The target is the Iron Transport-associated domain protein of the Bacillus cereus group.

Target sequence: GSHMASDPKNLKDGQYDIAFKVLKDKTEEISMMNQYVVSPARLTVKDGKKYIAMTLKNSEWITKFQTEKNGGFADAKVVSEDKAANTRVVEFEANDLFAKLNAKVKVDIDSMNYHHFYDVQIQFDPTKI

Starting minibinder sequence: NNITKEEIDRRYRELLRYIRREIRRGRSKRELFQIMRDTYREIMSLIPDDDEDLKWRLTAHMDQINSIIRAMQ

Here is the predicted structure of the unmutated complex.
């Protein structure tokens, strides 16, 4: 069925789709990470809390995905994997959809001996829920 | 002037075309891996040390070429 527009500041419990971008940390520039995510993400609102389920592509390269929580960084919960598609779905809390969410990404491309952490920011578009 | 993502993509396409031609001509896996690694090192040296996005981009391209060479019979 069709999804009716909702008030993003007063979302009822339920599930929604939310568009987003991944930006280079502290900039308005699109991060390389943006090519390895699928937009929109699934937004679940339950008991006043907001959870994002986001699909990561090239899952074998994106070996850690962490979001800022309580002043630190925590691994997003892996809720499913599809090894044939080389994807996984991660879930994390994002209670202020109008603020950029700080995240850290570990990139490991073993064939090329490339290993690096990236700081990124996730920017949601809550006006089009 | 720093190397751009467009120039990295152009050099990748040139290398890919060259590798495919040399495969048809019967060049060995050993020689092709060496060409790829030399090209990777050369282009990496043109990327500013703090531009990890471009380093990731180049590395993803070279992994694709690495896979093509590895799959040769």
């Amino acid at each position: 069925g069709s999804h009716m527009a909702s008030d993003p500041k007063n979302l009822k419990d339920g599930q929604y789709d939310i568009a987003f971008k991944v930006l280079k940390d502290k900039t308005e520039e699109i991060s390389m990470m943006n090519q390895y995510v699928v937009s929109p993400a699934r937004l679940t609102v339950k008991d006043g809390k907001k959870y994002i389920a986001m699909t990561l592509k090239n899952s074998e390269w994106i070996t850690k995905f962490q979001t800022e929580k309580n002043g630190g960084f925590a691994d997003a919960k892996v809720v499913s994997e599809d090894k044939a598609a080389n994807t996984r779905v991660v879930e994390f809390e994002a209670n202020d959809l109008f603020a950029k969410l700080n995240a850290k990404v570990k990139v490991d491309i073993d064939s090329m001996n490339y290993h690096h952490f990236y700081d990124v920011q996730i920017q949601f578009d809550p006006t089009k829920i | 002037n720093n190397i751009t993502k467009e120039e990295i993509d152009r050099r990748y396409r040139e290398l890919l075309r060259y590798i495919r031609r040399e495969i048809r001509r019967g060049r060995s896996k050993r020689e092709l891996f060496q060409i790829m690694r030399d090209t990777y090192r050369e282009i990496m040296s043109l990327i500013p040390d703090d531009d990890e996005d471009l380093k990731w981009r180049l590395t993803a391209h070279m992994d694709q070429i690495n896979s093509i060479i590895r799959a040769m019979q």

Every structure and every statement about binding that follows is a computational prediction, not a measurement.

## Trial 1: Position 62

The change M62F, in the binder's third helix, raises predicted affinity. Met62 lies against Met112, a loop residue of the target, and Phe62 keeps the same partner. The gain may therefore come from the quality of that contact, since a rigid aromatic face suits a methionine side chain and has less freedom to lose on binding. Phe62 is carried into the working design.

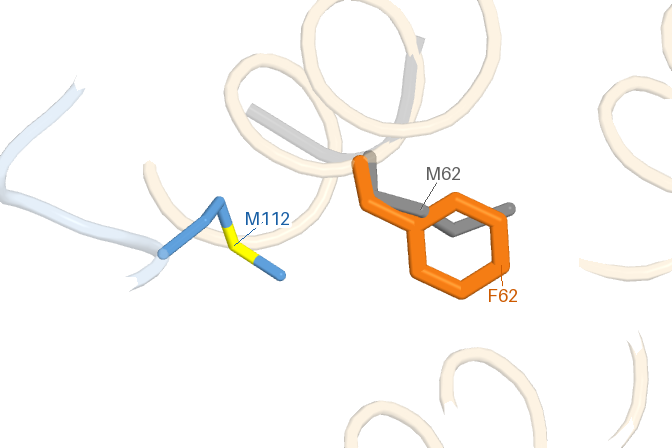
M62F beside the target's Met112, with the old side chain in gray, the new one in orange and the target in blue. Throughout, dashed lines are the polar contacts of just the one model drawn; the discussion ignores those that don't recur across predictions.

## Trial 2: Position 49

With D49P, predicted affinity is essentially unchanged. Position 49 sits in a binder loop, where neither aspartate nor proline makes lasting contact with the target. Removing a charge and stiffening the backbone here appear to matter little to the interface, and the working design keeps Asp49.

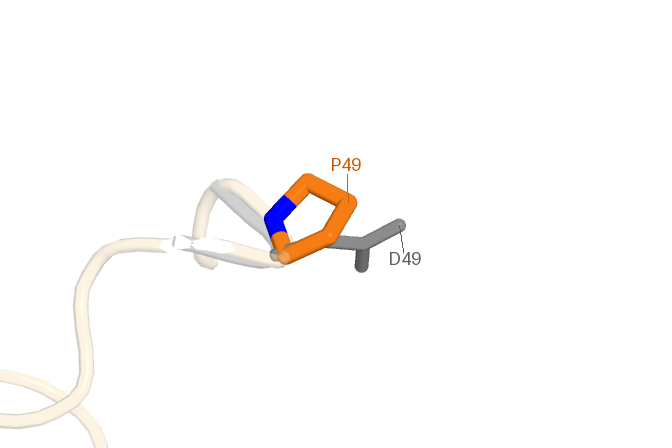
D49P, with no target residue near enough to be drawn.

## Trial 3: Position 53

Predicted affinity falls sharply with D53A. Asp53, early in the binder's third helix, rests against the target's Lys24, Ser31 and Met32 and forms a hydrogen bond to the backbone of Met32. Alanine only grazes Met32. Its methyl group cannot accept a hydrogen bond or complement the charge of a nearby lysine, which probably accounts for the loss. Asp53 stays.

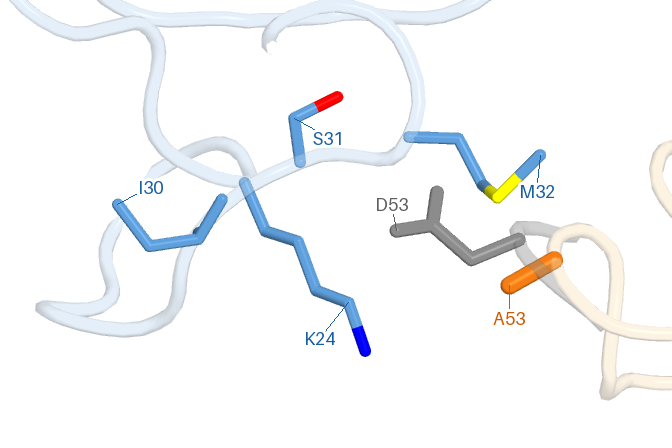
D53A with the target's Lys24, Ile30, Ser31 and Met32.

## Trial 4: Position 53

D53S also lowers predicted affinity, though less severely than alanine. Ser53 makes only glancing contact with the target's Lys24 and Met32, and the hydrogen bond to the Met32 backbone is missing. A hydroxyl restores some polarity but seems too short to stand in for the carboxylate. The change is not kept.

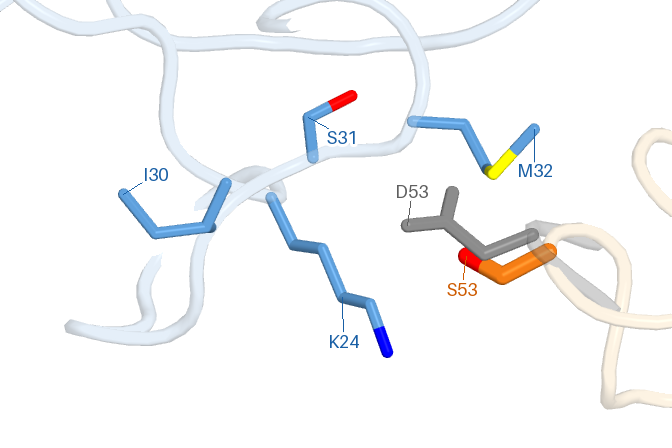
D53S with the target's Lys24, Ile30, Ser31 and Met32.

## Trial 5: Position 53

Under D53Q, predicted affinity falls. Like aspartate, glutamine lies against the target's Lys24 and Met32 and bonds to the Met32 backbone, and it adds a hydrogen bond to Ser31. The backbone bond alone is thus not enough. The likely shortfall is the missing negative charge beside Lys24, or the cost of ordering a longer side chain. The working design retains Asp53.

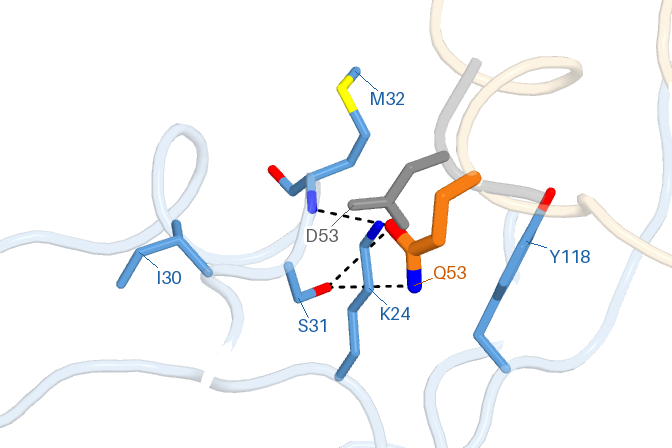
D53Q with the target's Lys24, Ile30, Ser31, Met32 and Tyr118.

## Trial 6: Position 36

Introducing M36D in the binder's second helix lowers predicted affinity. Met36 is among the side chains that surround the target's Met112, whereas Asp36 has no persistent partner on the target. A short, charged residue that favors water is a poor companion for methionine, and it plausibly leaves part of Met112 uncovered. Met36 remains.

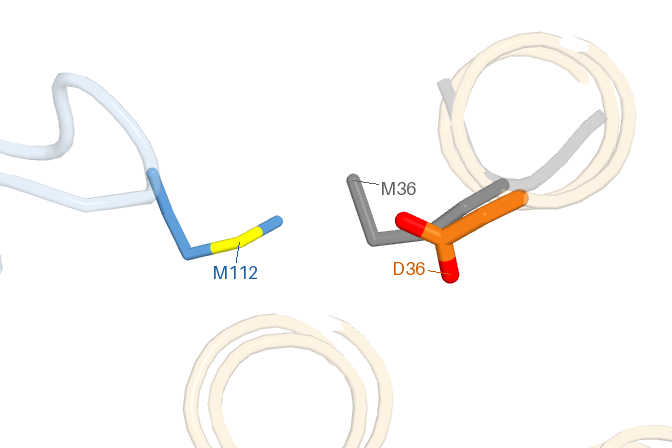
M36D near the target's Met112.

## Trial 7: Position 62

F62L brings a large fall in predicted affinity, and the binder settles into a different pose. Phe62 contacts the target's Met112, but Leu62 meets Trp61 instead. In the new arrangement the binder's Arg37 reaches Met112, Met44 reaches Tyr114, and Asp53 forms a salt bridge with Lys24. However, Asp53 loses Ser31 and its bond to the Met32 backbone, while the binder's Glu52 loses a backbone hydrogen bond with Tyr118.

Because methionine and phenylalanine both engage Met112, hydrophobicity alone seems insufficient here, and branched leucine may lack the necessary reach or shape. Phe62 is retained.

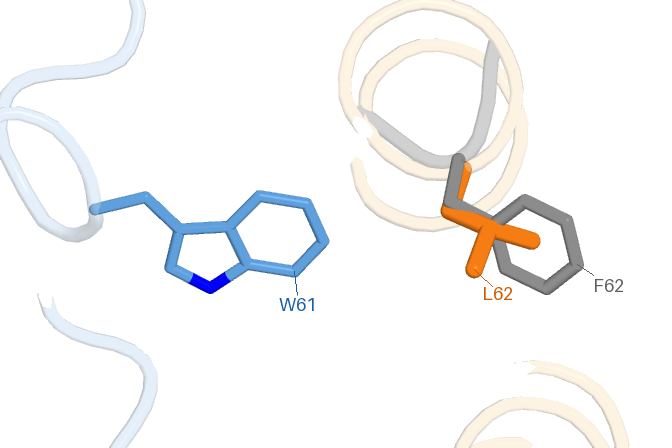
F62L near the target's Trp61, with the old binder laid onto the new pose.

## Trial 8: Position 60

Predicted affinity drops steeply with A60Y. Ala60, in the third helix, sits against the target's Trp61. Tyrosine keeps that contact and extends to Met32 and Tyr36, and the binder's Asp53 gains a salt bridge with Lys24, but its Met36 parts from Met112. A large ring may wedge into a space suited to a methyl group, so that the added contacts come at the expense of the overall fit. Ala60 stays.

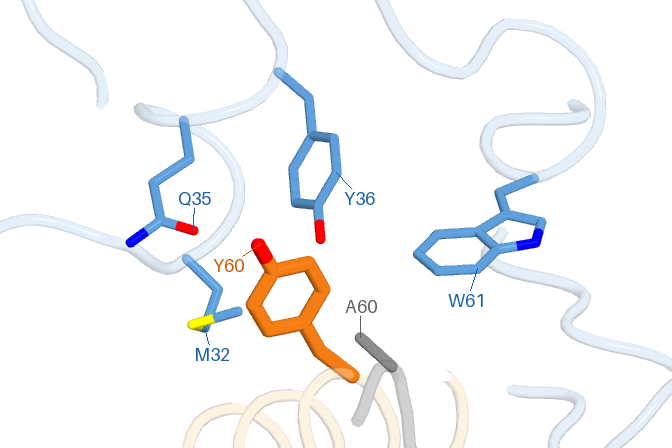
A60Y with the target's Met32, Gln35, Tyr36 and Trp61.

## Trial 9: Position 59

With T59S, predicted affinity rises. Thr59, in the third helix, touches the target's Ile109, Met112 and Tyr114, while the smaller serine touches only Tyr114. The surrounding contacts adjust: the binder's Glu52 gains a backbone hydrogen bond with Tyr114 as Trp56 loses one, Glu52 lies against His116, Asn66 reaches Ser111, and Asp53 leaves Ser31.

One reading is that threonine's branching methyl group crowds this spot, and that removing it lets the helix seat more comfortably. Ser59 joins Phe62 in the working design.

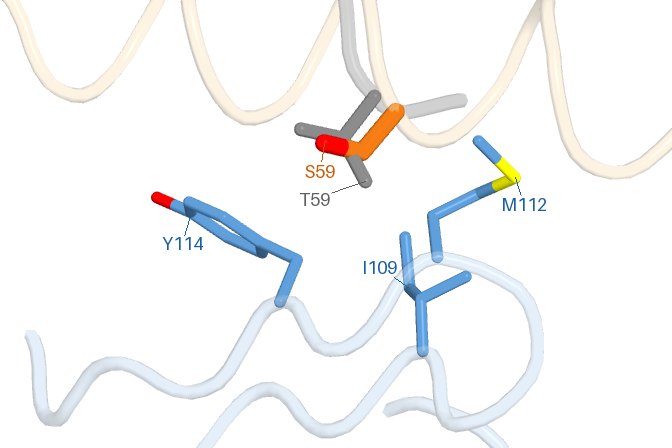
T59S with the target's Ile109, Met112 and Tyr114.

## Trial 10: Position 52

E52P leaves predicted affinity about level. Glu52, near the start of the third helix, bonds to the target's Tyr114 through both side chain and backbone, lies against His116 and Tyr118, and makes a backbone hydrogen bond with Tyr118. Proline preserves the interactions with His116 and Tyr118 but gives up the bonds to Tyr114, and the binder's Trp56 also loses touch with that tyrosine.

These interactions appear dispensable, or else are offset by proline, which is often well accommodated in the first turn of a helix. The working design keeps Glu52.

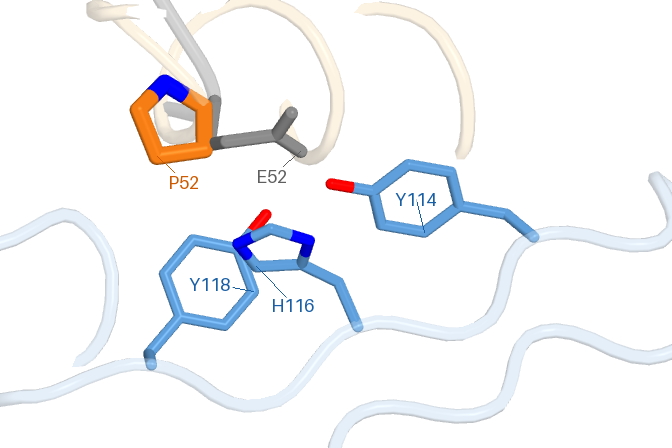
E52P with the target's Tyr114, His116 and Tyr118.

## Trial 11: Position 53

The charge reversal D53K causes a large fall in predicted affinity and displaces the binder. In the working design, Asp53 forms a salt bridge with the target's Lys24 as well as its hydrogen bond to the Met32 backbone. Lys53 makes neither and merely brushes Ile30 and Met32. The binder's Glu52 also loses its bonds to Tyr114 and its contact with His116. Repulsion between the two lysines is a reasonable explanation, and Asp53 is kept.

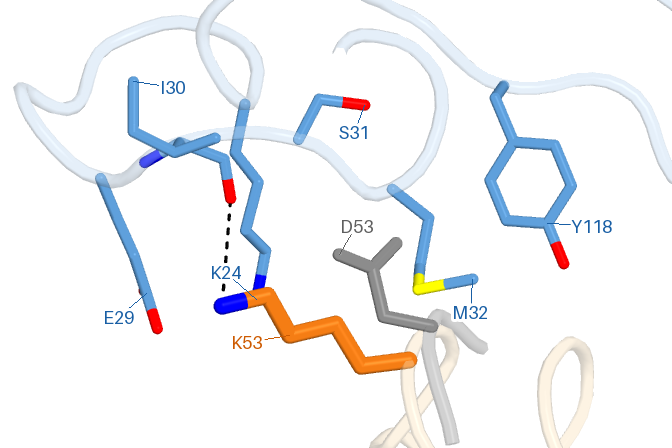
D53K with the target's Lys24, Glu29, Ile30, Ser31, Met32 and Tyr118.

## Trial 12: Position 55

Predicted affinity falls markedly with K55Y, in the third helix. Lysine and tyrosine both lie against the target's Tyr114, and the only loss is the hydrogen bond from the side chain of the binder's Glu52 to that residue. Proline at position 52 does without this bond at little cost, so the contacts do not explain the size of the fall. A flexible lysine may simply fit beside Tyr114 more easily than a rigid ring. Lys55 remains.

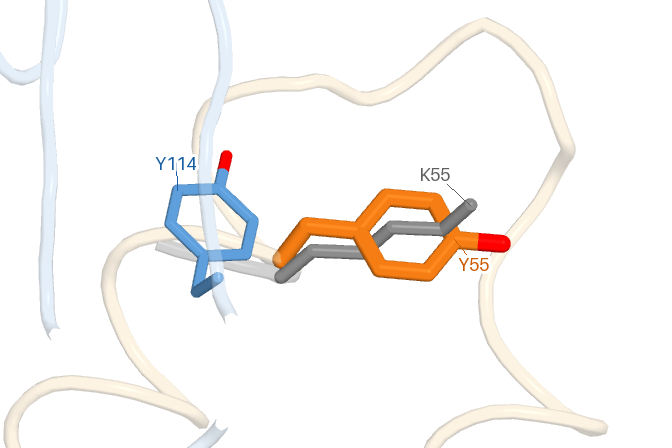
K55Y beside the target's Tyr114.

## Trial 13: Position 53

D53N lowers predicted affinity greatly, and the complex can no longer be modelled with confidence, so no contacts can be assigned to Asn53. Asparagine is close to aspartate in size but is neutral and cannot form the salt bridge with the target's Lys24. This agrees with a role for the charge, although charge alone does not explain why neutral serine and glutamine suffer less. The working design continues with Asp53.

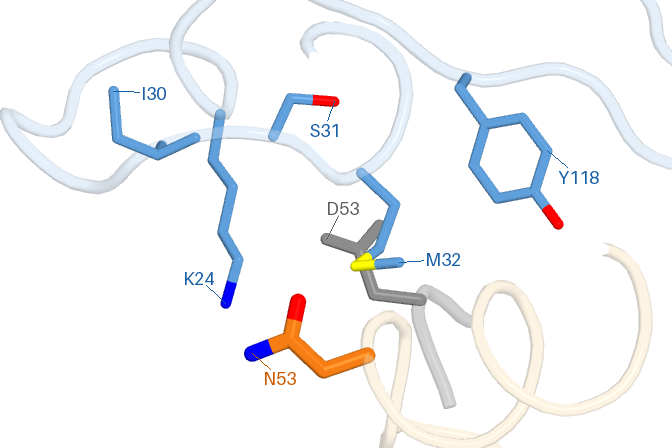
D53N with the target's Lys24, Ile30, Ser31, Met32 and Tyr118.

## Trial 14: Position 56

With W56V, predicted affinity falls. Trp56 projects from the third helix into a largely hydrophobic pocket lined by the target's Met32, Met33, Tyr36, Ile62, Val107, Tyr114 and Tyr118. Valine reaches only Met32 and Tyr114, presumably leaving much of the pocket empty.

Neighboring residues are affected too. The binder's Asp53 loses its packing against Lys24 and its bond to the Met32 backbone, Glu52 trades its backbone bond with Tyr114 for a hydrogen bond to His116, and Asp63 comes near the like charge of the target's Glu60. Trp56 is retained.

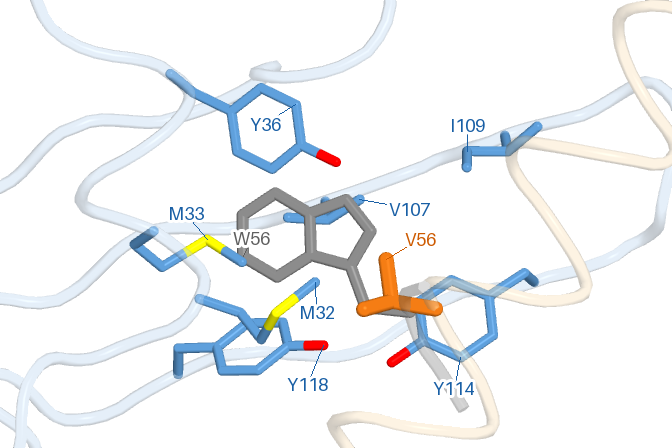
W56V with the target's Met32, Met33, Tyr36, Val107, Ile109, Tyr114 and Tyr118.

## Trial 15: Position 63

D63H, further along the third helix, lowers predicted affinity. Both aspartate and histidine rest against the target's Trp61 and Ile109 and form a hydrogen bond to Ser111, so the contacts offer no clear cause. A compact carboxylate may be a better partner for the serine than the bulkier, mostly neutral imidazole. Asp63 stays.

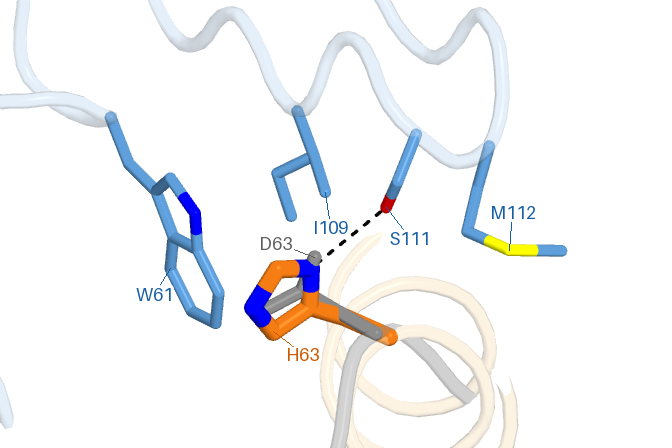
D63H with the target's Trp61, Ile109, Ser111 and Met112.

## Trial 16: Position 59

Predicted affinity holds steady with S59A. Alanine contacts the target's Tyr114 just as serine does, which suggests that the hydroxyl contributes little. Taken with the earlier gain over threonine, the result points to a preference for a small, unbranched side chain. The working design keeps Ser59.

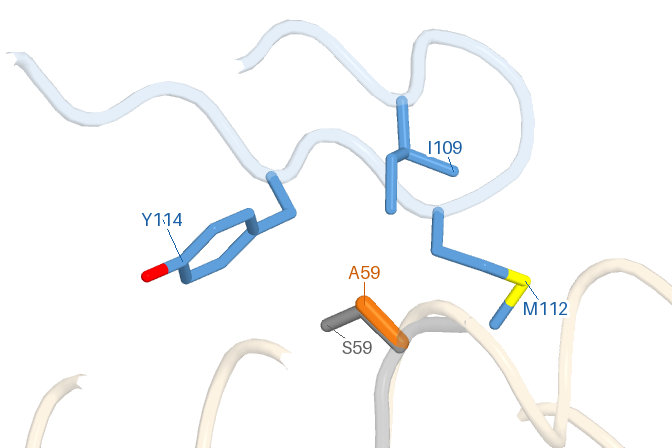
S59A with the target's Ile109, Met112 and Tyr114.

## Trial 17: Position 60

A60Q produces a steep fall in predicted affinity. Glutamine keeps alanine's contact with the target's Trp61 and adds a hydrogen bond to Tyr36, while the binder's Asp63 gains one to Trp61. These additions do not explain a loss. Since a flexible amide and an aromatic ring both fare poorly here, the likeliest common cause is lack of room. Ala60 is retained.

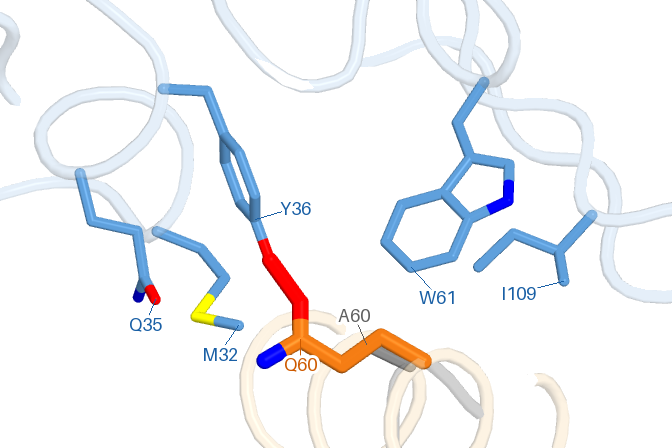
A60Q with the target's Met32, Gln35, Tyr36, Trp61 and Ile109.

## Trial 18: Position 40

Y40F, in the binder's second helix, lowers predicted affinity. The ring lies against the target's Met112 with or without its hydroxyl, and Tyr40 shows no hydrogen bond to the target, so the contacts leave the result unexplained. The hydroxyl might help to position the ring or suit a partly solvated edge of the interface. Tyr40 stays.

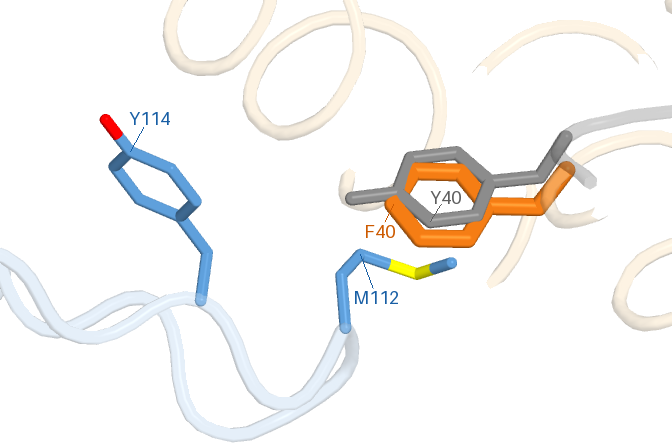
Y40F with the target's Met112 and Tyr114.

## Trial 19: Position 66

With N66D, predicted affinity is much the same. Both residues touch the target's Ser111 from the later part of the third helix, and elsewhere the binder's Glu52 gains a hydrogen bond to His116. Amide and carboxylate seem interchangeable at this position, and the working design keeps Asn66.

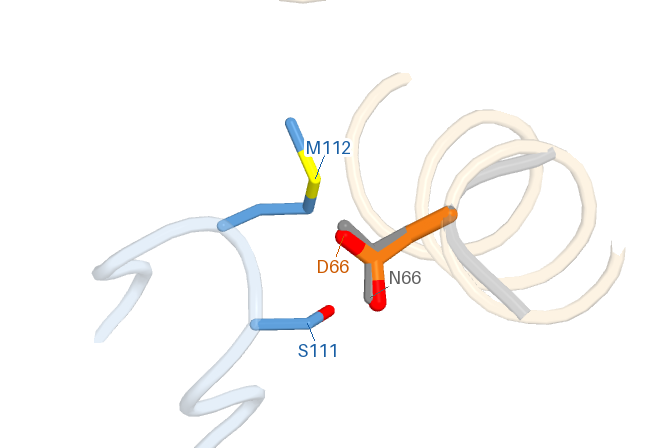
N66D with the target's Ser111 and Met112.

## What the target favors

The best design carries M62F and T59S. Its predicted affinity is higher than that of the starting design, and its interface is modelled with confidence.

Final sequence: NNITKEEIDRRYRELLRYIRREIRRGRSKRELFQIMRDTYREIMSLIPDDDEDLKWRLSAHFDQINSIIRAMQ

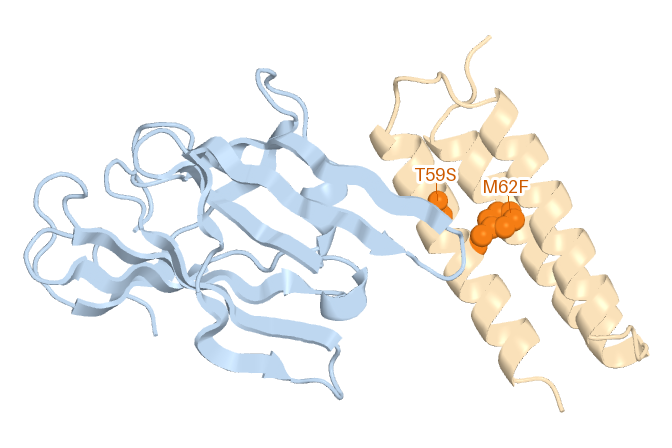
The final complex, with the target in pale blue, the binder in pale orange and the side chains that differ from the start as orange spheres.

The predictions favor an interface carried mainly by the binder's third helix. Trp56 supplies a large aromatic side chain for the pocket between the target's Met32, Tyr36, Val107 and Tyr118. Beside it, position 53 calls for aspartate, which pairs with Lys24 and bonds to the Met32 backbone, and which outperforms every neutral or positive replacement tried. The target's Met112 is best served by the nonpolar surfaces of Met36, Tyr40 and Phe62, with tyrosine preferred to phenylalanine at 40, and phenylalanine preferred to methionine and especially leucine at 62.

Where the helix passes close to the target, small residues are favored: serine or alanine at 59, against Tyr114, and alanine at 60, against Trp61. Lysine is preferred to tyrosine at 55 and aspartate to histidine at 63, for less certain reasons. Positions 49, 52 and 66 tolerate the single alternatives tried.

The predictions argue against removing the negative charge at 53, shrinking Trp56, placing an acid at 36, or adding bulk at 59 and 60. Extra contacts are an unreliable guide on this surface, since the larger residues at those last two positions make more of them and yet give lower predicted affinity.